# Designing a minibinder against Cmr5

This site on Cmr5, a CRISPR type III-B/RAMP module-associated protein from the Terrabacteria group, posed a problem of mixed chemistry. Its largely helical surface set methionine, isoleucine and tyrosine among arginines and an aspartate, so a binder had to cover a greasy patch while accommodating the charges around it. All structures and binding effects described here were computed, and none were measured.

Target sequence: MKKALELVSSLEGENEEVKNIYGGLCHNFPILVRQSGLCQALAFSADKAKAKERPSKEEKARSKAHQLLLKHVGEILGVKNPLEAVQQTDAIGYMHQTRRVLSTWVYFKRFAASVLGVHTGGRDEG

Starting binder, 65 residues: NKVSLEEVLRASRRYRGDRRAYRRERARLAARVDLDAIIADLFPTPEEAENQRRIFRRMAEAAEQ

Predicted starting complex, target first:
């Protein structure tokens, strides 16, 4: 709980577009985890986090929001690269990681709404 | 006797410096985890639960190869 508050609060200095996209991602991430699995959800964000050669303003903000999501999942799991960690674990580790992410992410959704003042009921899936 | 995910992870740490012993102990304890109960708790819809079971089957098959 306190760690989620610290991490979300660290985005208060980000521009509004990054914060709004991040809020939407906070809403949609656990849905994707439950529907497609933790590894697929992380792979989606890793792909969206990739730098583009000449990104638009919106593309830069979306990439940054996905980078922040991946950073925060890494903090939940105690690793630098959460996608690598979930790819390298066995079924037991994967289930523990999934439970830890889903249970902790409830607080990220709450704090994205209350601390950043963003709409977390959005349809921003990308 | 059933064990929790946390018990498997905690017990396995005893062998952290010996990768073969670590993997052997983790596999032994994993057989006693009630994954169906955990999946049902975390994934309340049948579709979500079945998707997670499918992921586990693929992981188990990969470990055998």
């Amino acid at each position: 709980m306190k760690k989620a508050l610290e991490l979300v609060s660290s985005l208060e200095g980000e521009n509004e577009e990054v914060k709004n996209i991040y809020g939407g991602l906070c809403h949609n991430f656990p849905i994707l985890v439950r529907q497609s699995g933790l590894c697929q959800a992380l792979a989606f964000s890793a792909d969206k986090a990739k730098a583009k050669e000449r990104p638009s303003k919106e593309e830069k903000a979306r990439s940054k929001a996905h980078q922040l999501l991946l950073k925060h999942v890494g903090e939940i799991l105690g690793v630098k690269n959460p996608l690598e960690a979930v790819q390298q674990t066995d079924a037991i580790g994967y289930m523990h990681q999934t439970r830890r992410v889903l249970s902790t992410w409830v607080y990220f959704k709450r704090f994205a709404a209350s601390v950043l003042g963003v709409h977390t009921g959005g349809r921003d899936e990308g | 006797n059933k064990v929790s995910l946390e018990e498997v992870l905690r017990a396995s740490r005893r062998y952290r410096g010996d990768r073969r012993a670590y993997r052997r102990e983790r596999a032994r304890l994993a057989a006693r985890v009630d994954l169906d109960a955990i999946i049902a708790d975390l994934f309340p819809t049948p579709e979500e639960a079945e998707n997670q079971r499918r992921i586990f089957r693929r992981m188990a098959e990969a470990a055998e190869q």

Each trial mutated the baseline, meaning the best binder so far, and was compared with it. Mutations were carried forward only where stated.

## Trial 1: Ile38 to Val

Ile38, in binder helix 3, rested against the target's Met95. With valine there, the modelled interaction got weaker. The variant had no reliable bound position, so looser packing from the missing methyl group was only a possible cause.

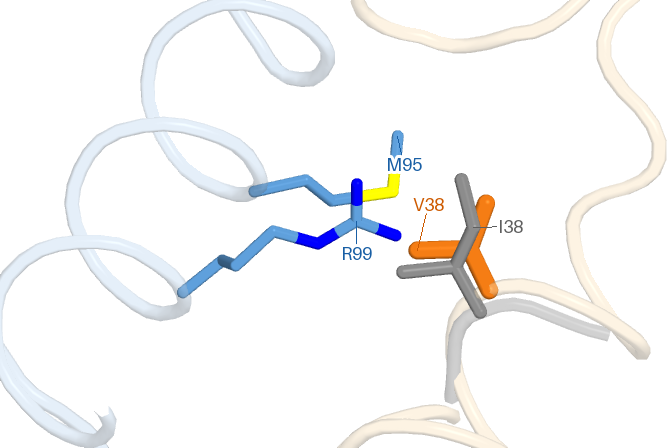
Ile38 to Val near target Met95 and Arg99, with the old side chain gray, the new one orange and target residues blue. Each close-up shows one of several predicted models, with close polar atoms joined by dashes; only those that persist from model to model count as bonds in the text.

## Trial 2: Gln52 to Phe

Gln52, in helix 4, also touched target Met95. Phenylalanine was predicted to boost binding and entered the baseline. Its ring reached target Tyr94, Met95 and Thr98, suggesting that a large, wholly nonpolar side chain suited this patch better than an amide.

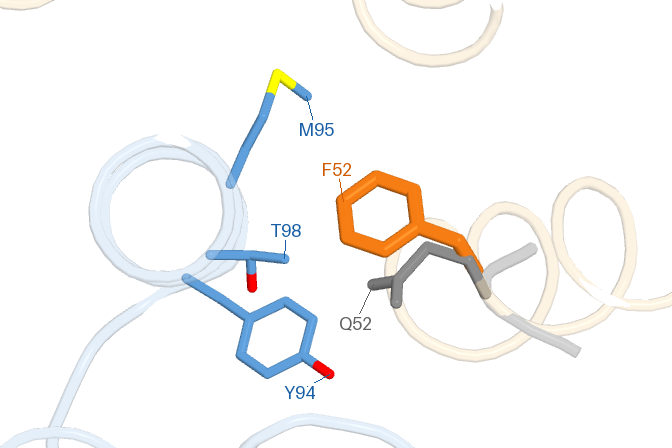
Gln52 to Phe beside target Tyr94, Met95 and Thr98.

## Trial 3: Glu48 to Arg and Phe52 to Val

In helix 4, Glu48 lay against target Arg34, while Phe52 covered target Tyr94, Met95 and Thr98. The double mutant was far less likely to bind, by the model, and could not be placed with confidence. Repulsion between arginines and loss of the ring were both plausible causes.

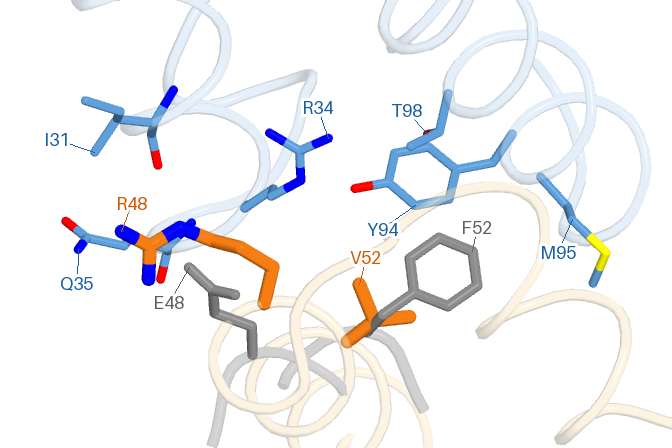
Glu48 to Arg and Phe52 to Val, laid onto the earlier pose near target Arg34, Tyr94 and Met95.

## Trial 4: Leu29 to Met and Ala30 to Glu

Ala30 in helix 2 sat against target Ile92, which Leu29 only grazed. Predicted affinity was much lower for this pair, and no dependable complex emerged. A carboxylate beside isoleucine may have been costly, although the trial did not separate the mutations.

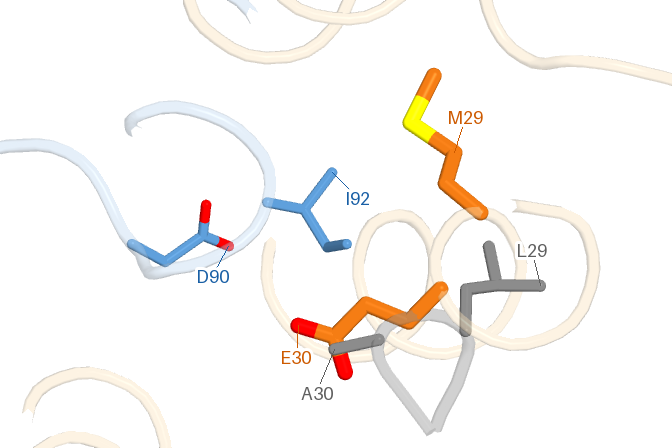
Ala30 to Glu and Leu29 to Met near target Asp90 and Ile92.

## Trial 5: Val33 to Tyr

The binder's Val33, a loop residue, contacted target Met95. Tyrosine underperformed badly in silico. The binding arrangement became uncertain, perhaps because the ring needed more room than valine had occupied.

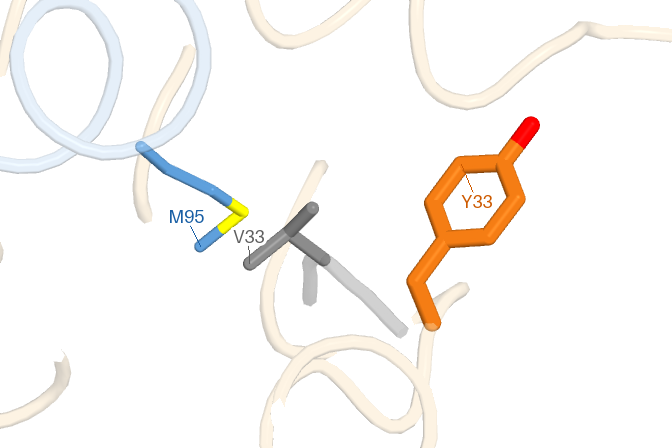
Binder Val33 to Tyr, superimposed on the earlier pose beside target Met95.

## Trial 6: Ile39 to Val

Ile39, in helix 3, had no consistent target contact in the baseline. Valine gave higher predicted affinity and was kept. It made no lasting contact either, but binder Pro44 now met target Arg34 and binder Glu48 met target Gln35, while binder Leu9 left target Ile92. The benefit was presumably indirect.

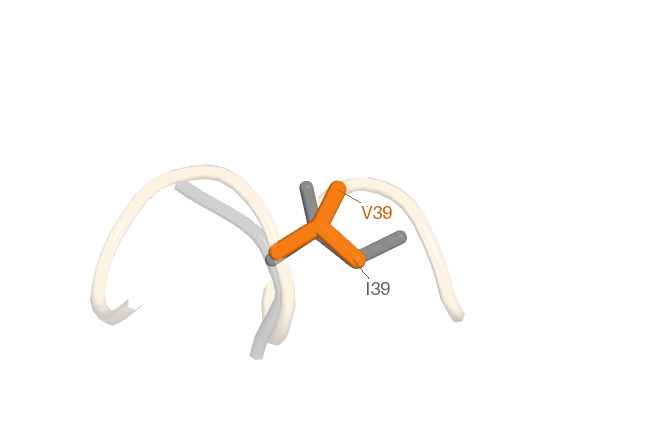
Ile39 to Val, with no target residue close enough to draw.

## Trial 7: Leu42 to Ile

Leu42, in helix 3, leaned on target Arg99 and made a backbone hydrogen bond to target Arg34. The swap was predicted to diminish binding. Isoleucine retained the packing but lost the hydrogen bond, possibly because branching nearer the main chain shifted the backbone.

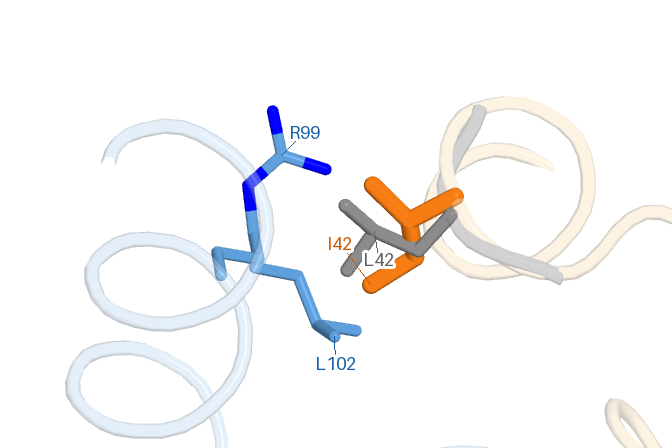
Leu42 to Ile near target Arg99 and Leu102.

## Trial 8: Phe43 to Tyr and Ala60 to Leu

Loop residue Phe43 touched target Arg34 and Leu102, and Ala60 in helix 4 just reached target Ala91. Together, the mutations made the modelled interaction far weaker. Both added bulk, but without a trustworthy bound structure the cause remained open.

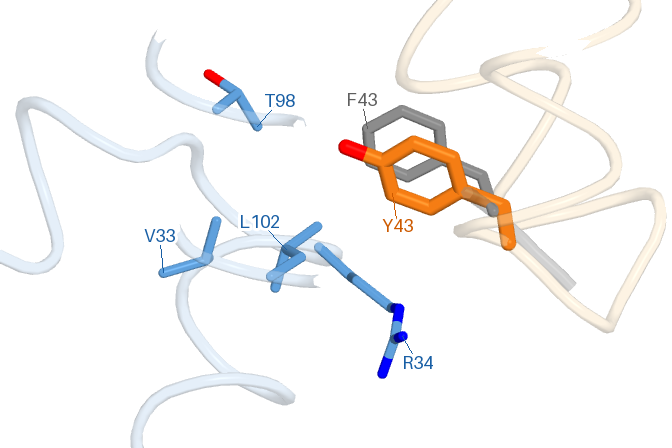
Phe43 to Tyr among target Val33, Arg34, Thr98 and Leu102.

## Trial 9: Arg26 to Gln

From helix 2, Arg26 formed a salt bridge with target Asp90 and lay along target Ile92. The glutamine variant underperformed in silico. It still touched both residues, and binder Tyr22 gained a hydrogen bond to the aspartate, but these apparently did not replace the charge pair.

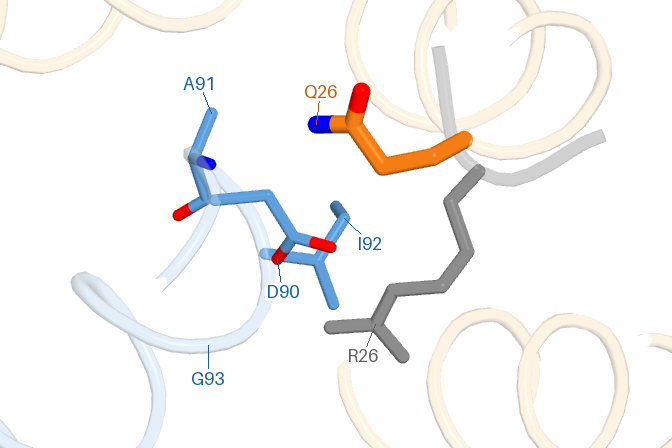
Arg26 to Gln near target Asp90 and Ile92.

## Trial 10: Phe52 to His

Phe52 spanned target Tyr94, Met95 and Thr98. Histidine lowered predicted affinity sharply. It contacted target Arg34 and Gly37 instead and hydrogen-bonded to the backbone of target Val33 and Arg34, while binder Val33 and Ile38 lost target Met95. The new polar bonds seemed a poor exchange for hydrophobic coverage.

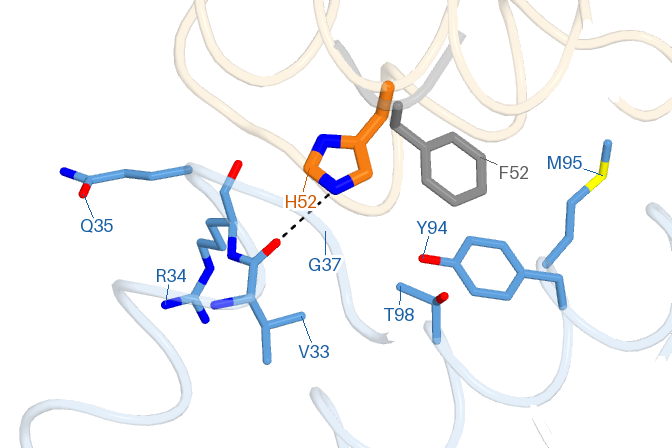
Phe52 to His among target Val33, Arg34, Gly37, Tyr94, Met95 and Thr98.

## Trial 11: Ala60 to Leu

Ala60, in marginal contact with target Ala91, was now mutated alone. By the model, this variant was less likely to bind. Leucine settled against that alanine, while binder Glu48 lost target Gln35; these contacts did not clearly explain the result.

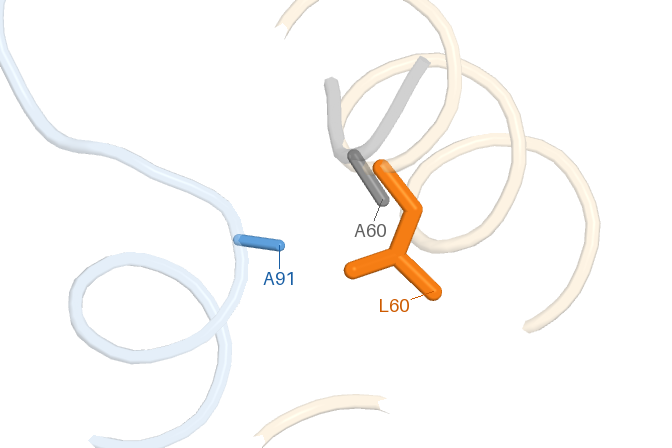
Ala60 to Leu beside target Ala91.

## Trial 12: Phe52 to Ala

This mutation removed the ring that covered target Tyr94, Met95 and Thr98. The modelled interaction got much weaker. Alanine held no steady contact, and binder Val33 and Ile38 again lost target Met95, implying that phenylalanine also supported the surrounding packing.

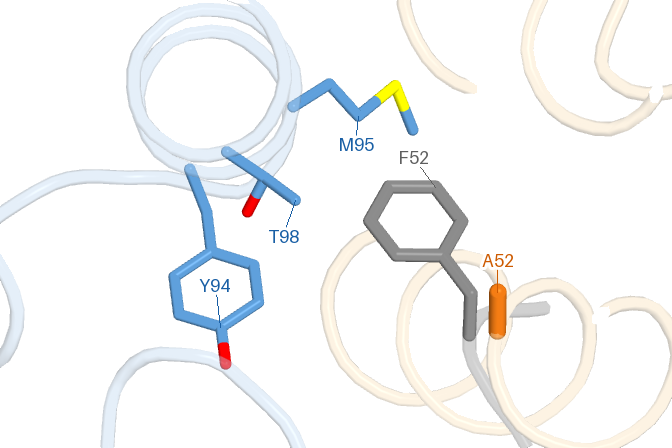
Phe52 to Ala near target Tyr94, Met95 and Thr98.

## Trial 13: Val8 to Ala and Ile38 to Val

Val8 in helix 1 touched target Ile92, and Ile38 touched target Met95. The pair greatly outperformed the baseline in silico, and both mutations were kept. Val38 retained its contact, Ala8 only brushed target Ile92, and binder Leu9 regained that isoleucine.

Smaller side chains may have let the helices seat better. Ile38 to Val alone had underperformed in trial 1, but on a different baseline, so neither mutation could be credited separately.

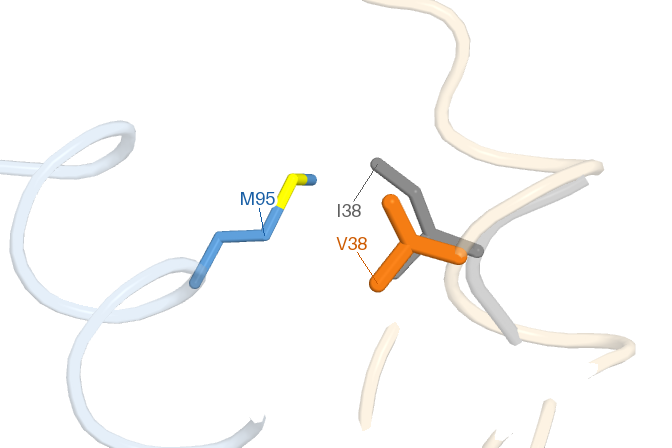
Ile38 to Val beside target Met95.

## Trial 14: Leu29 to Met and Glu48 to Gly

Leu29 skimmed target Ile92, and Glu48 rested on target Arg34. Predicted affinity was higher, making this double mutant the baseline. Both new residues made only glancing contact, and some interactions disappeared, including binder Asn51's hydrogen bond to the backbone of target Gln35. The contacts left the gain unexplained.

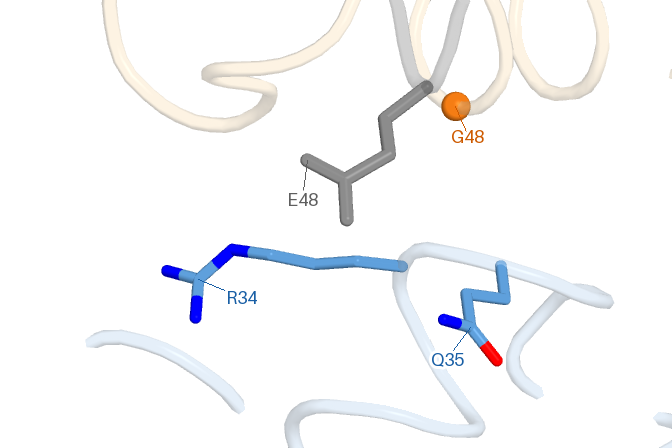
Glu48 to Gly near target Arg34 and Gln35.

## Trial 15: Phe52 to Tyr

A hydroxyl was added to the ring lying on target Tyr94, Met95 and Thr98. This was predicted to diminish binding greatly. Tyrosine kept the same partners, so lost packing offered no explanation; partly burying a polar group may have carried a penalty.

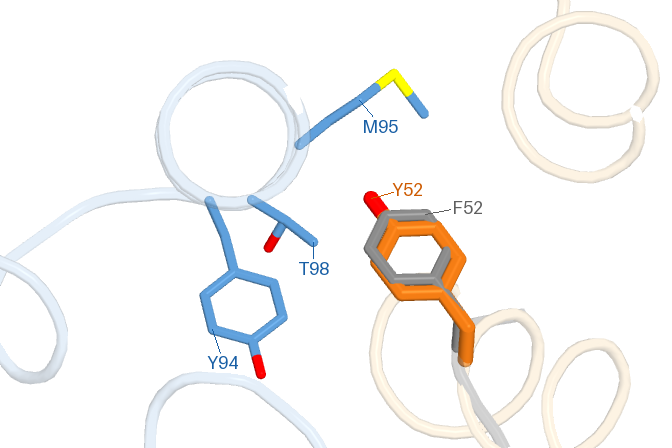
Phe52 to Tyr beside target Tyr94, Met95 and Thr98.

## Trial 16: Leu9 to Phe

Leu9, in helix 1, contacted target Ile92 and His96. The model rated the phenylalanine variant far less likely to bind. The ring kept both partners, but binder Glu6 traded its salt bridge with target Arg99 for a hydrogen bond to target His96. The extra bulk possibly displaced the helix.

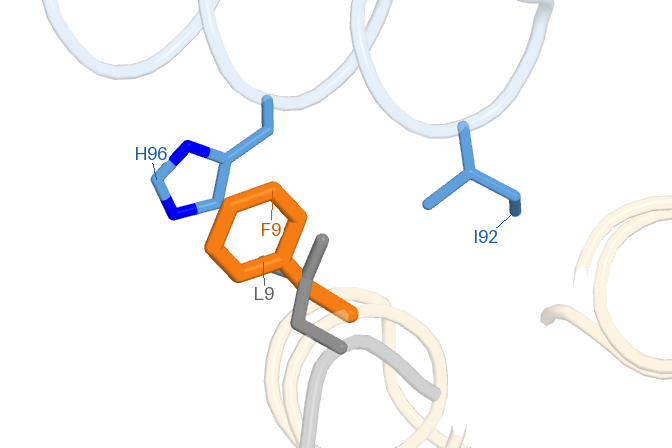
Leu9 to Phe near target Ile92 and His96.

## Trial 17: Phe43 to Tyr

Phe43, which in this baseline lay against target Arg34, was mutated alone. Predicted affinity was far lower. Tyrosine preserved the contact, leaving the cause unclear, although its hydroxyl may have been costly to remove from water.

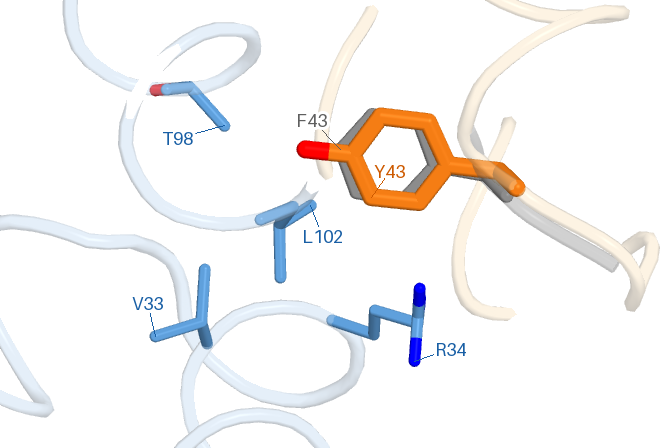
Phe43 to Tyr near target Val33, Arg34, Thr98 and Leu102.

## The final design

The best design came from trial 14. It carried Val8 to Ala, Leu29 to Met, Ile38 to Val, Ile39 to Val, Glu48 to Gly and Gln52 to Phe. It far outperformed the starting binder in silico, with a confidently predicted interface.

Final sequence: NKVSLEEALRASRRYRGDRRAYRRERARMAARVDLDAVVADLFPTPEGAENFRRIFRRMAEAAEQ

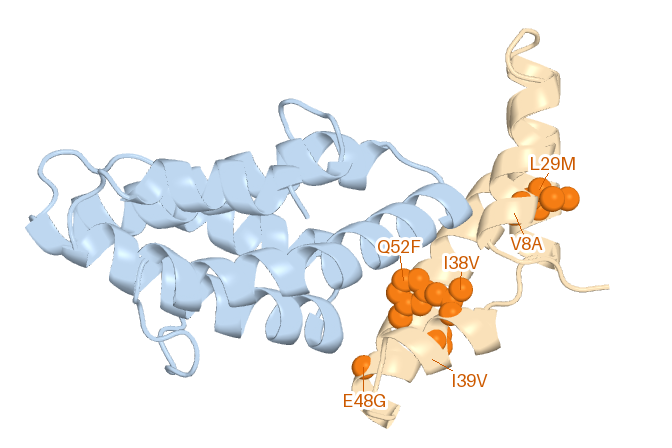
The final complex, with the target pale blue, the binder pale orange and side chains that differ from the start as orange spheres.

## What this target wanted from a binder

The predictions favored closely fitted, nonpolar coverage of target Ile92, Tyr94 and Met95. Phenylalanine was the best residue tried at binder position 52, and the model preferred Leu9 and Val33 to aromatic replacements. Binder Leu5, Leu35, Ile55, Phe56 and Met59 completed this surface but were never varied. Smaller residues were favored at position 39 and, as a pair, at 8 and 38.

Around the edge, the preferred designs paired binder Arg26 with target Asp90 and binder Glu6 with target Arg99. They met target Arg34 with the backbone of Leu42 and the ring of Phe43.

The predictions argued against small or polar residues at binder position 52, a hydroxyl on either the 43 or 52 ring, extra bulk at 9, 33 or 60, isoleucine at 42, and losing the charge at 26.